The target was an HTH LytTR-type domain-containing protein.

Target sequence: MKTKLHFIQKPQSEYVSFHIYELSSTIEKLVQQVEQSAPYFLAQEPTKERMKKVYYHEILYIESVDKKSFLYTSDGVFLLKEKLFELEELLEAHDYVRISKSMILNIDSIAAISPKTSGRFEAKLTNEEKVMISRFYIQTLKEKLGLRRK

Starting minibinder sequence: SKKKQFKKYKKVRKVIVKGLEKAVKLKSSREIDDLLNSLFRLVNKNAAEMGKKGQTRLLKIIAYVRKQFKKHGDDKAIVKKKMEEVLEEDDKLN

In silico complex, binder last:
Amino acid sequence: MKTKLHFIQKPQSEYVSFHIYELSSTIEKLVQQVEQSAPYFLAQEPTKERMKKVYYHEILYIESVDKKSFLYTSDGVFLLKEKLFELEELLEAHDYVRISKSMILNIDSIAAISPKTSGRFEAKLTNEEKVMISRFYIQTLKEKLGLRRK
Amino acid sequence: SKKKQFKKYKKVRKVIVKGLEKAVKLKSSREIDDLLNSLFRLVNKNAAEMGKKGQTRLLKIIAYVRKQFKKHGDDKAIVKKKMEEVLEEDDKLN
Repeated sequence: MKTKLHFIQKPQSEYVSFHIYELSSTIEKLVQQVEQSAPYFLAQEPTKERMKKVYYHEILYIESVDKKSFLYTSDGVFLLKEKLFELEELLEAHDYVRISKSMILNIDSIAAISPKTSGRFEAKLTNEEKVMISRFYIQTLKEKLGLRRK
Repeated sequence: SKKKQFKKYKKVRKVIVKGLEKAVKLKSSREIDDLLNSLFRLVNKNAAEMGKKGQTRLLKIIAYVRKQFKKHGDDKAIVKKKMEEVLEEDDKLN
């Protein structure tokens, strides 16, 4: 099996791509090693005195309400200690984008985007949730998706 | 004390539940969001008296219900059912 390394610059997102015919046991172990090194947050489970590892790829979005940051996955809701601007900085090199004053969205969680009134857009997520993209953040989303001009 | 914090938690929880029940009956997503945001603020305002555990439990309940509105906003019966389920699960933590 050959390997290729491509060096990228921020804010491009890092990833590993497996171009394979089948998922062999050897390849499965390599995938698990990559996932074990994957970036994560230690997030507070709301009803327990313990932290849970929540990988970036598991997160749909992060929302700030009354200065508290909430992390949302398909299965649950967790609390983060960081403020939204700190989270935006941490996630700058990843496939995340600020979509409003109060929300950071995982681009990989977007299933569809539809225009709405007043220059706003609605993102339908892979779990069927709908979130609003404020007009001031549309250009940022386009740039992160690689839709910018030459 | 923990007994005093739990008594405050139960008092605040009643107000939160009434607010969530009102949110399910509202037609406007803006009104729903405004009401849910006010519930978050109420929980945080009372955090010192309830303690961190009580605060976290109520914040999770509100956030979970908001998530259900984002997913099932067209079907208030489903949102109400999901709300009742999370409240029942929370009671098991007592």

All structures and outcomes described here came from model predictions, and none was measured in an experiment.

The first design swapped A63S into the binder and was predicted to weaken binding greatly. In the parent sequence, this helix 3 alanine rested against the target's F70 and Y72, whereas the serine variant could not be placed reliably on the target. A polar hydroxyl probably suited those aromatic rings poorly.

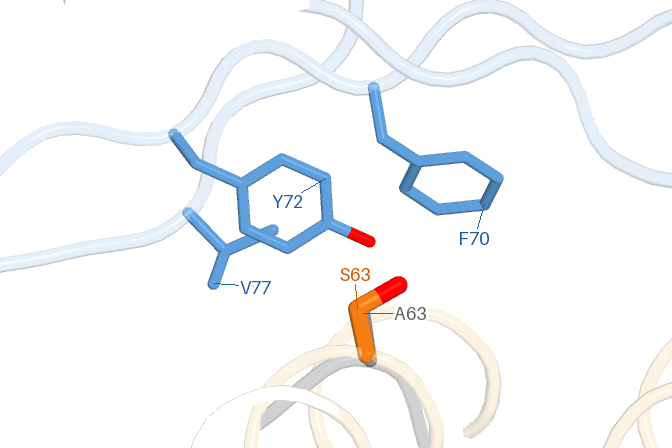
A63S laid onto the parent's pose near target F70, Y72 and V77, with the old side chain gray, the new one orange and target residues blue. In every panel, a dashed line is a polar contact in that particular model; the discussion ignores those that don't recur across predictions.

M83I, in the binder's helix 4, was predicted to weaken binding. M83 had no consistent contact with the target, and with isoleucine the binder's placement became uncertain. The contacts did not explain the result.

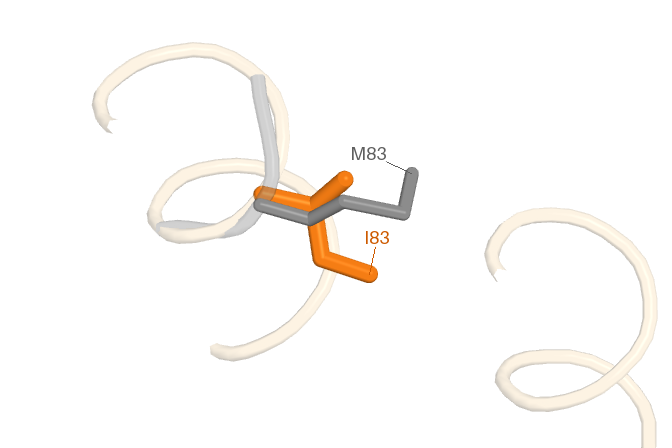
M83I, with no target residue close enough to be drawn.

Pairing G54Y with K70R in helix 3 was predicted to strengthen binding greatly. Binder position 54 made no lasting target contact as either residue. R70 kept the lysine's contacts with target Y61 and E129, its salt bridge to E63 and its backbone hydrogen bond with K130, while losing V131 and adding a hydrogen bond to Y61. Arginine's broad guanidinium group can serve several polar partners at once, which may have helped, although neither swap was tested alone. Both were carried into the parent sequence.

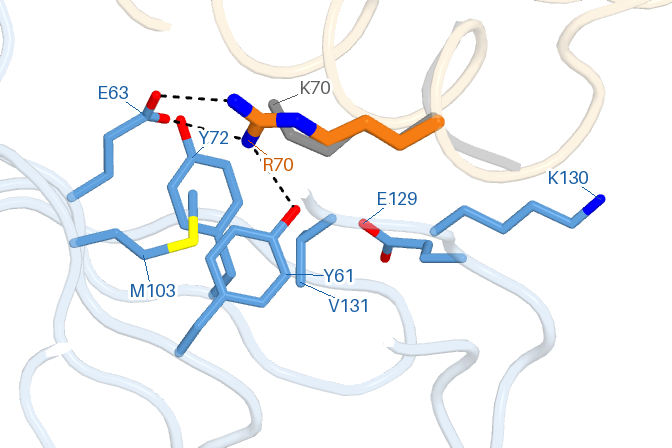
K70R among target Y61, E63, E129, K130 and V131.

With R41Y and A63L together, predicted binding became much weaker. Binder R41 had lain against target D66, which the tyrosine only grazed. A63 had fitted against target F70, Y72 and V77, but leucine retained just F70. Nearby, binder T56, L59 and K60 lost target L79, F70 and P46 respectively, while new contacts included a salt bridge from binder D74 to target K130. The larger leucine may have displaced helix 3, though R41Y could also have contributed.

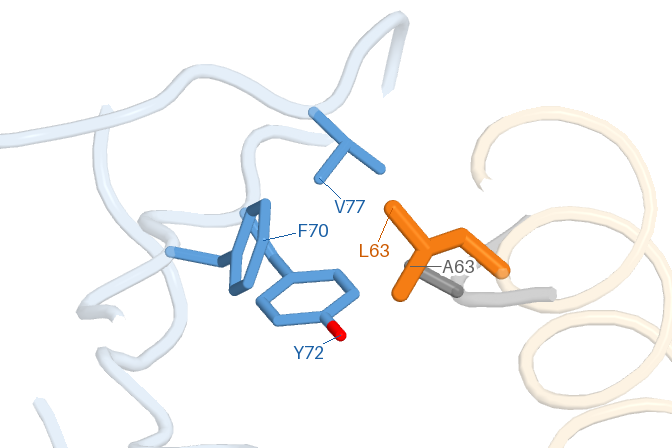
A63L beside target F70, Y72 and V77.

The design carrying T56F and K67R left predicted binding about the same. Binder F56 traded threonine's hydrogen bond to the backbone of target P46 for packing against Q44 and P46, and still touched L79. Binder R67 kept the salt bridge to target E129, with its hydrogen bonds moving from the backbone of T73 and S74 to that of T73 and G76. Gains and losses may have cancelled, and neither swap was kept.

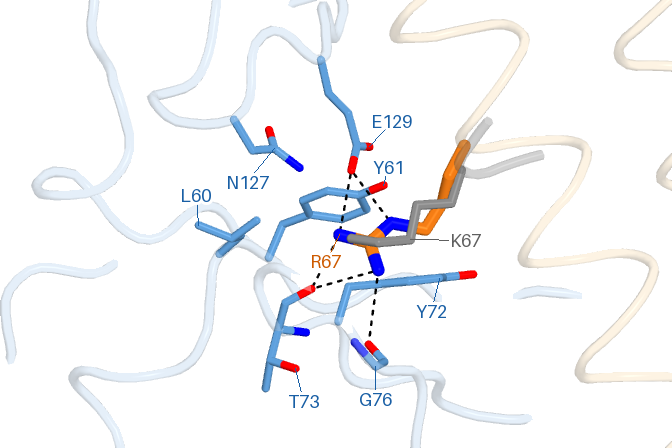
K67R near target Y72, T73, G76 and E129.

K53Y combined with Q55K was predicted to weaken binding sharply. In the parent sequence, K53 and Q55 only brushed target E49 and K68 respectively. The tyrosine made fuller contact with E49 but removed a positive charge near that acid, while the new lysine put a positive charge close to target K68. Either change could have worsened the electrostatic match.

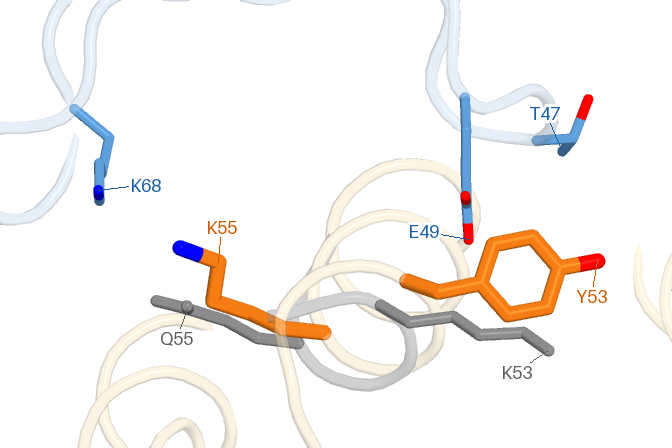
K53Y and Q55K with target T47, E49 and K68.

When Q55K was paired with L59M, the prediction was for weaker binding. Binder K55 again sat near the like-charged target K68. M59 preserved leucine's contact with target F70 and also reached K68, while binder N44 replaced R41 in packing against target D66. Charge repulsion was a plausible cost in both Q55K designs, but neither isolated it.

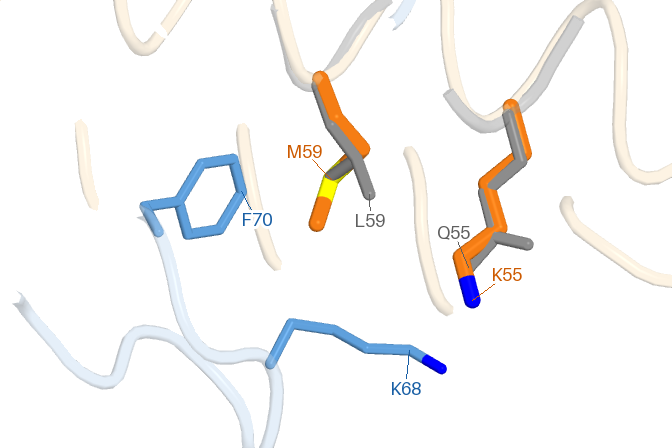
L59M and Q55K next to target K68 and F70.

On its own, A63F was predicted to weaken binding severely. The phenylalanine touched the same target residues as alanine, F70, Y72 and V77, yet binder T56, L59 and K60 lost their contacts with target L79, F70 and P46. The same losses had accompanied A63L, and fresh contacts elsewhere did not compensate. Taken with A63S, this suggested that binder position 63 needed to be both small and nonpolar for the helix to sit close.

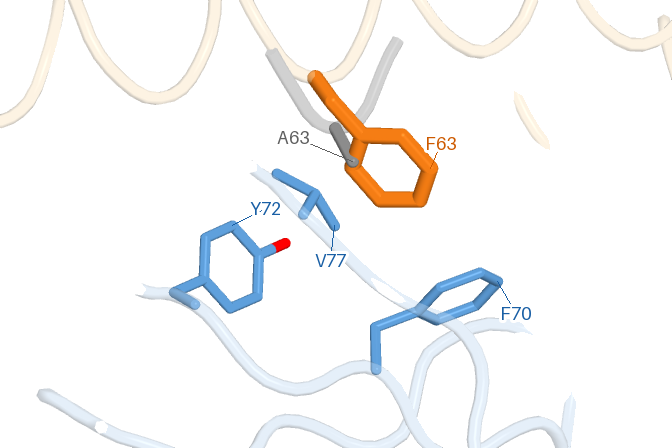
A63F against target F70, Y72 and V77.

A large drop in predicted binding followed F40R in the binder's helix 2. The phenylalanine had covered target V65 and F70. Arginine stayed on V65 but left F70 and formed a salt bridge with D66. Meanwhile, binder R41 lost target D66, and binder R66 lost its salt bridge to target E63. The new charge seemed to disturb its neighbours' interactions, at a cost greater than its own gain.

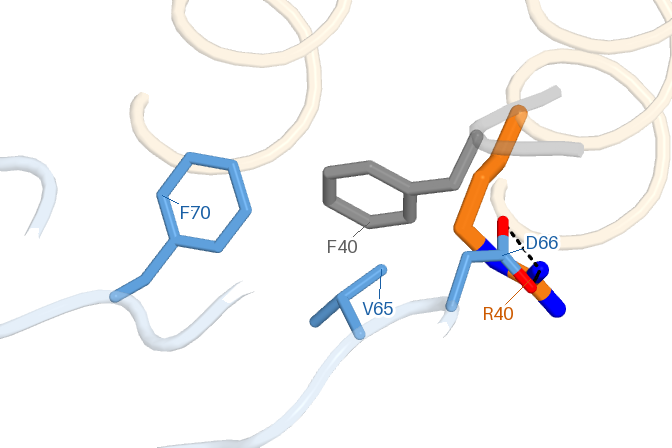
F40R with target V65, D66 and F70.

R70N was predicted to weaken binding substantially. The binder's asparagine preserved the backbone hydrogen bond with target K130 and the contact with E129, but lost the salt bridge to E63 and all interaction with Y61. It was probably too short to reach those partners, and it had no charge to offer the glutamate.

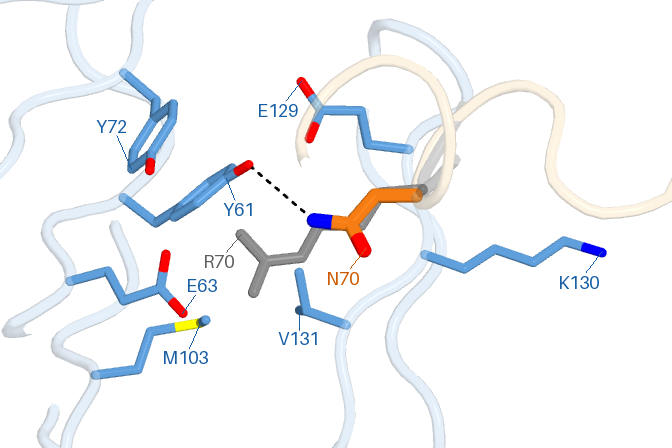
R70N amid target Y61, E63, E129 and K130.

For Q55W, predicted binding was far weaker than for the parent sequence. The binder's glutamine had only skimmed target K68, and the tryptophan variant yielded no dependable arrangement of the complex. A bulky ring may have been hard to accommodate there, but no contacts were available to confirm this.

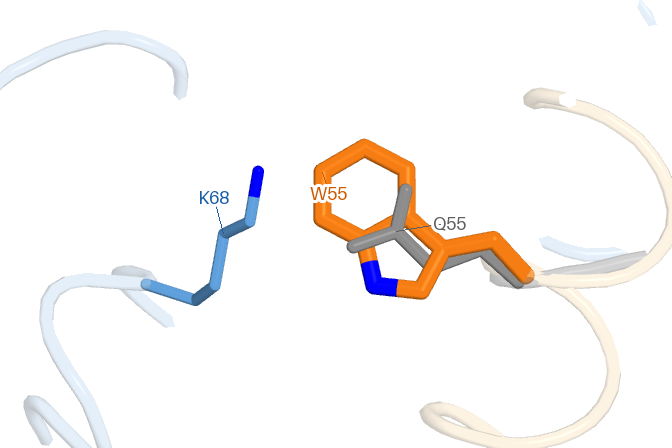
Q55W laid onto the parent's pose beside target K68.

The R70L swap was predicted to weaken binding by a wide margin. Leucine could supply neither the binder arginine's salt bridge to target E63 nor its hydrogen bond to Y61, and the variant's position on the target was unresolved. Together with R70N, this pointed to a need for a long, positively charged side chain.

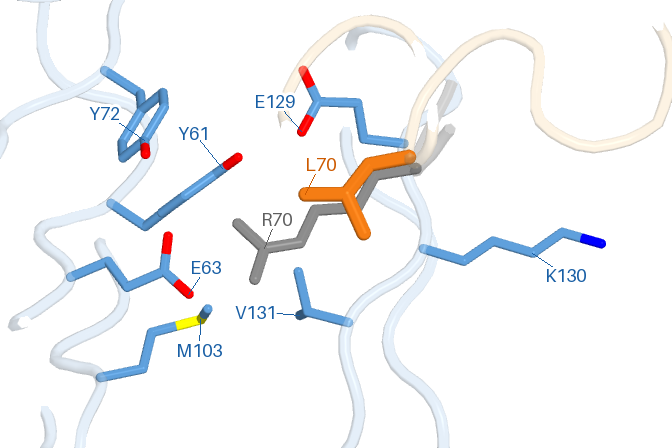
R70L shown with target Y61, E63, E129 and K130.

K60L, in helix 3, was predicted to strengthen binding. The binder's lysine had touched only target P46, whereas leucine nestled against P46, F70, V77, F78 and L79. Alongside it, binder T56 shifted from target L79 to Q44, and binder K67 gained target G76. A branched, nonpolar side chain probably suited this hydrophobic patch better than a charged one. The swap joined G54Y and K70R in the parent sequence.

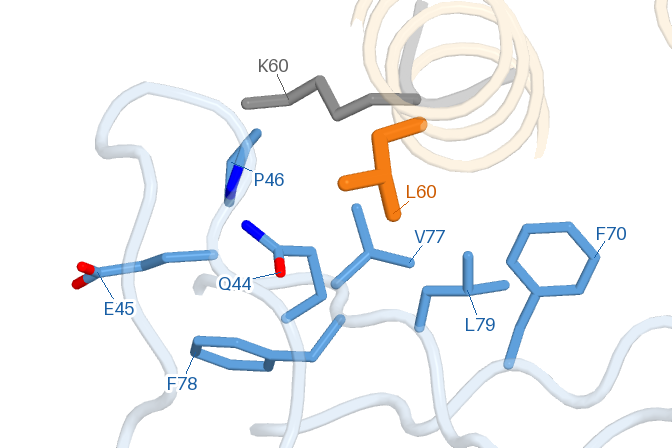
K60L among target P46, F70, V77, F78 and L79.

Predicted binding was essentially unchanged by F40L with Y64F. Binder L40 maintained the contacts with target V65 and F70, and binder N37 also reached V65, while F64 made only faint contact with target V77, where tyrosine had packed. Leucine appeared to be an adequate hydrophobic substitute, but the pair was not adopted.

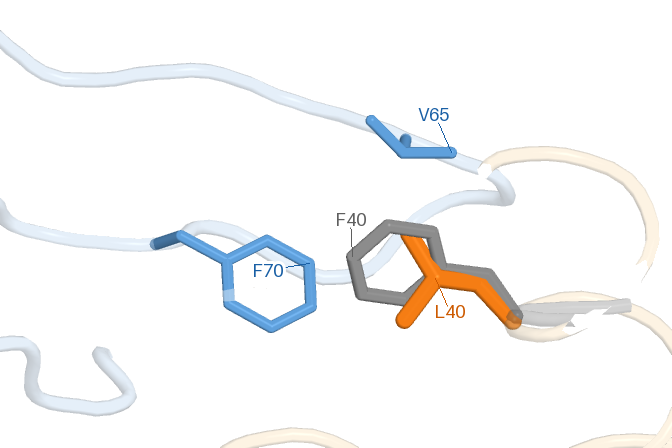
F40L beside target V65 and F70.

A design with F40Y and K71Y made no appreciable difference to predicted binding. Binder Y40 lay on target V65 and F70 as phenylalanine had, and Y71 kept lysine's contacts with target E128 and E129 while adding N127. Binder K71 had formed no salt bridge there, which may explain why its charge seemed dispensable. The parent sequence stayed as it was.

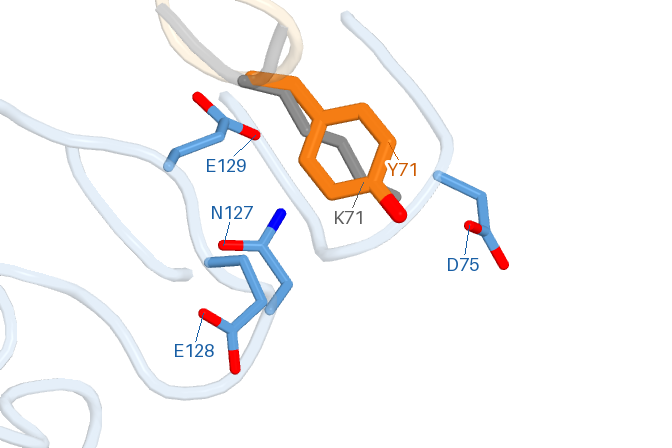
K71Y near target D75, N127, E128 and E129.

F40A was predicted neither to strengthen nor to weaken binding noticeably, and was not carried forward. The binder's alanine lost target F70 and came only into glancing contact with V65 and D66. The ring therefore seemed to contribute little in this parent sequence. The earlier F40R penalty more likely came from introducing arginine than from removing phenylalanine, although that design lacked K60L.

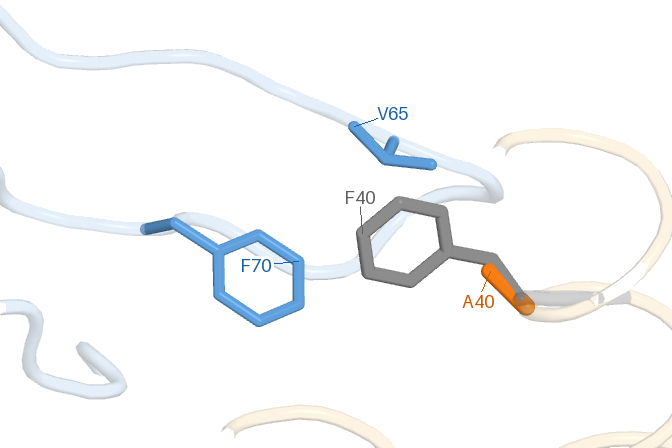
F40A with target V65 and F70.

Together, K67R and K71R were predicted to weaken binding. Binder R67 held the salt bridge to target E129, but lost D75 and exchanged the hydrogen bond to the backbone of S74 for one to G76. Binder R71 added a hydrogen bond to the backbone of target N127. Further along the helix, binder L59 lost target K68 and A63 lost target V77, so the larger side chains may have shifted the fit. The effects of the two swaps could not be separated.

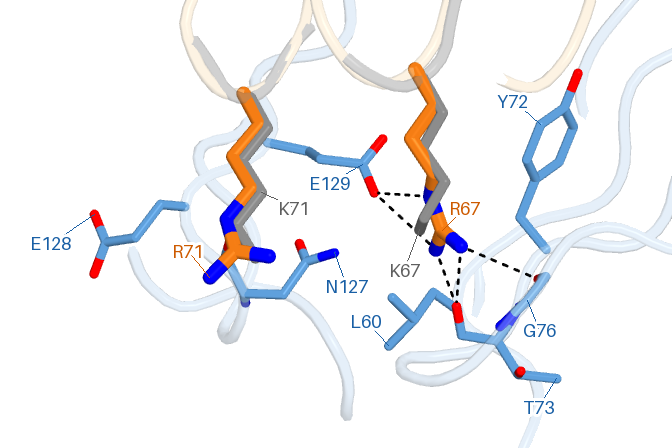
K67R and K71R alongside target Y72, T73, G76, N127, E128 and E129.

The best design overall carried G54Y, K60L and K70R, and was predicted to bind far more strongly than the starting minibinder, with a confidently modelled interface.

Final sequence: SKKKQFKKYKKVRKVIVKGLEKAVKLKSSREIDDLLNSLFRLVNKNAAEMGKKYQTRLLLIIAYVRKQFRKHGDDKAIVKKKMEEVLEEDDKLN

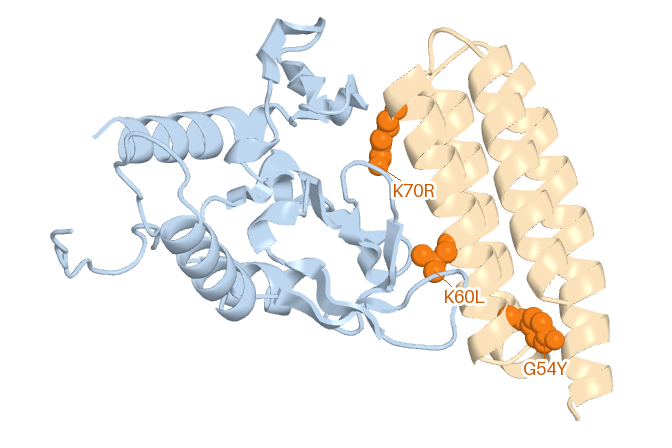
The whole final complex, with the target pale blue, the binder pale orange and the side chains that differ from the start as orange spheres.

The predictions favored a binder whose helix 3 carried most of the interface. They preferred a hydrophobic leucine at binder position 60, over target P46, F70, V77, F78 and L79, and a small, nonpolar alanine at 63, against target F70, Y72 and V77. At binder position 70 they favored a long, positive side chain, with arginine linking target E63 and Y61. Binder R66 and K67 supplied further salt bridges to target E63 and E129, while the contribution of binder Y54 remained unknown. Binder position 40 was more forgiving, accepting alanine and, in paired swaps, leucine or tyrosine.

On the binder, the predictions disfavored polarity or bulk at 63, shorter uncharged residues at 70, arginine at 40, tryptophan at 55 and isoleucine at 83. Paired swaps also argued against lysine at 55, close to target K68, and against placing arginine at both 67 and 71.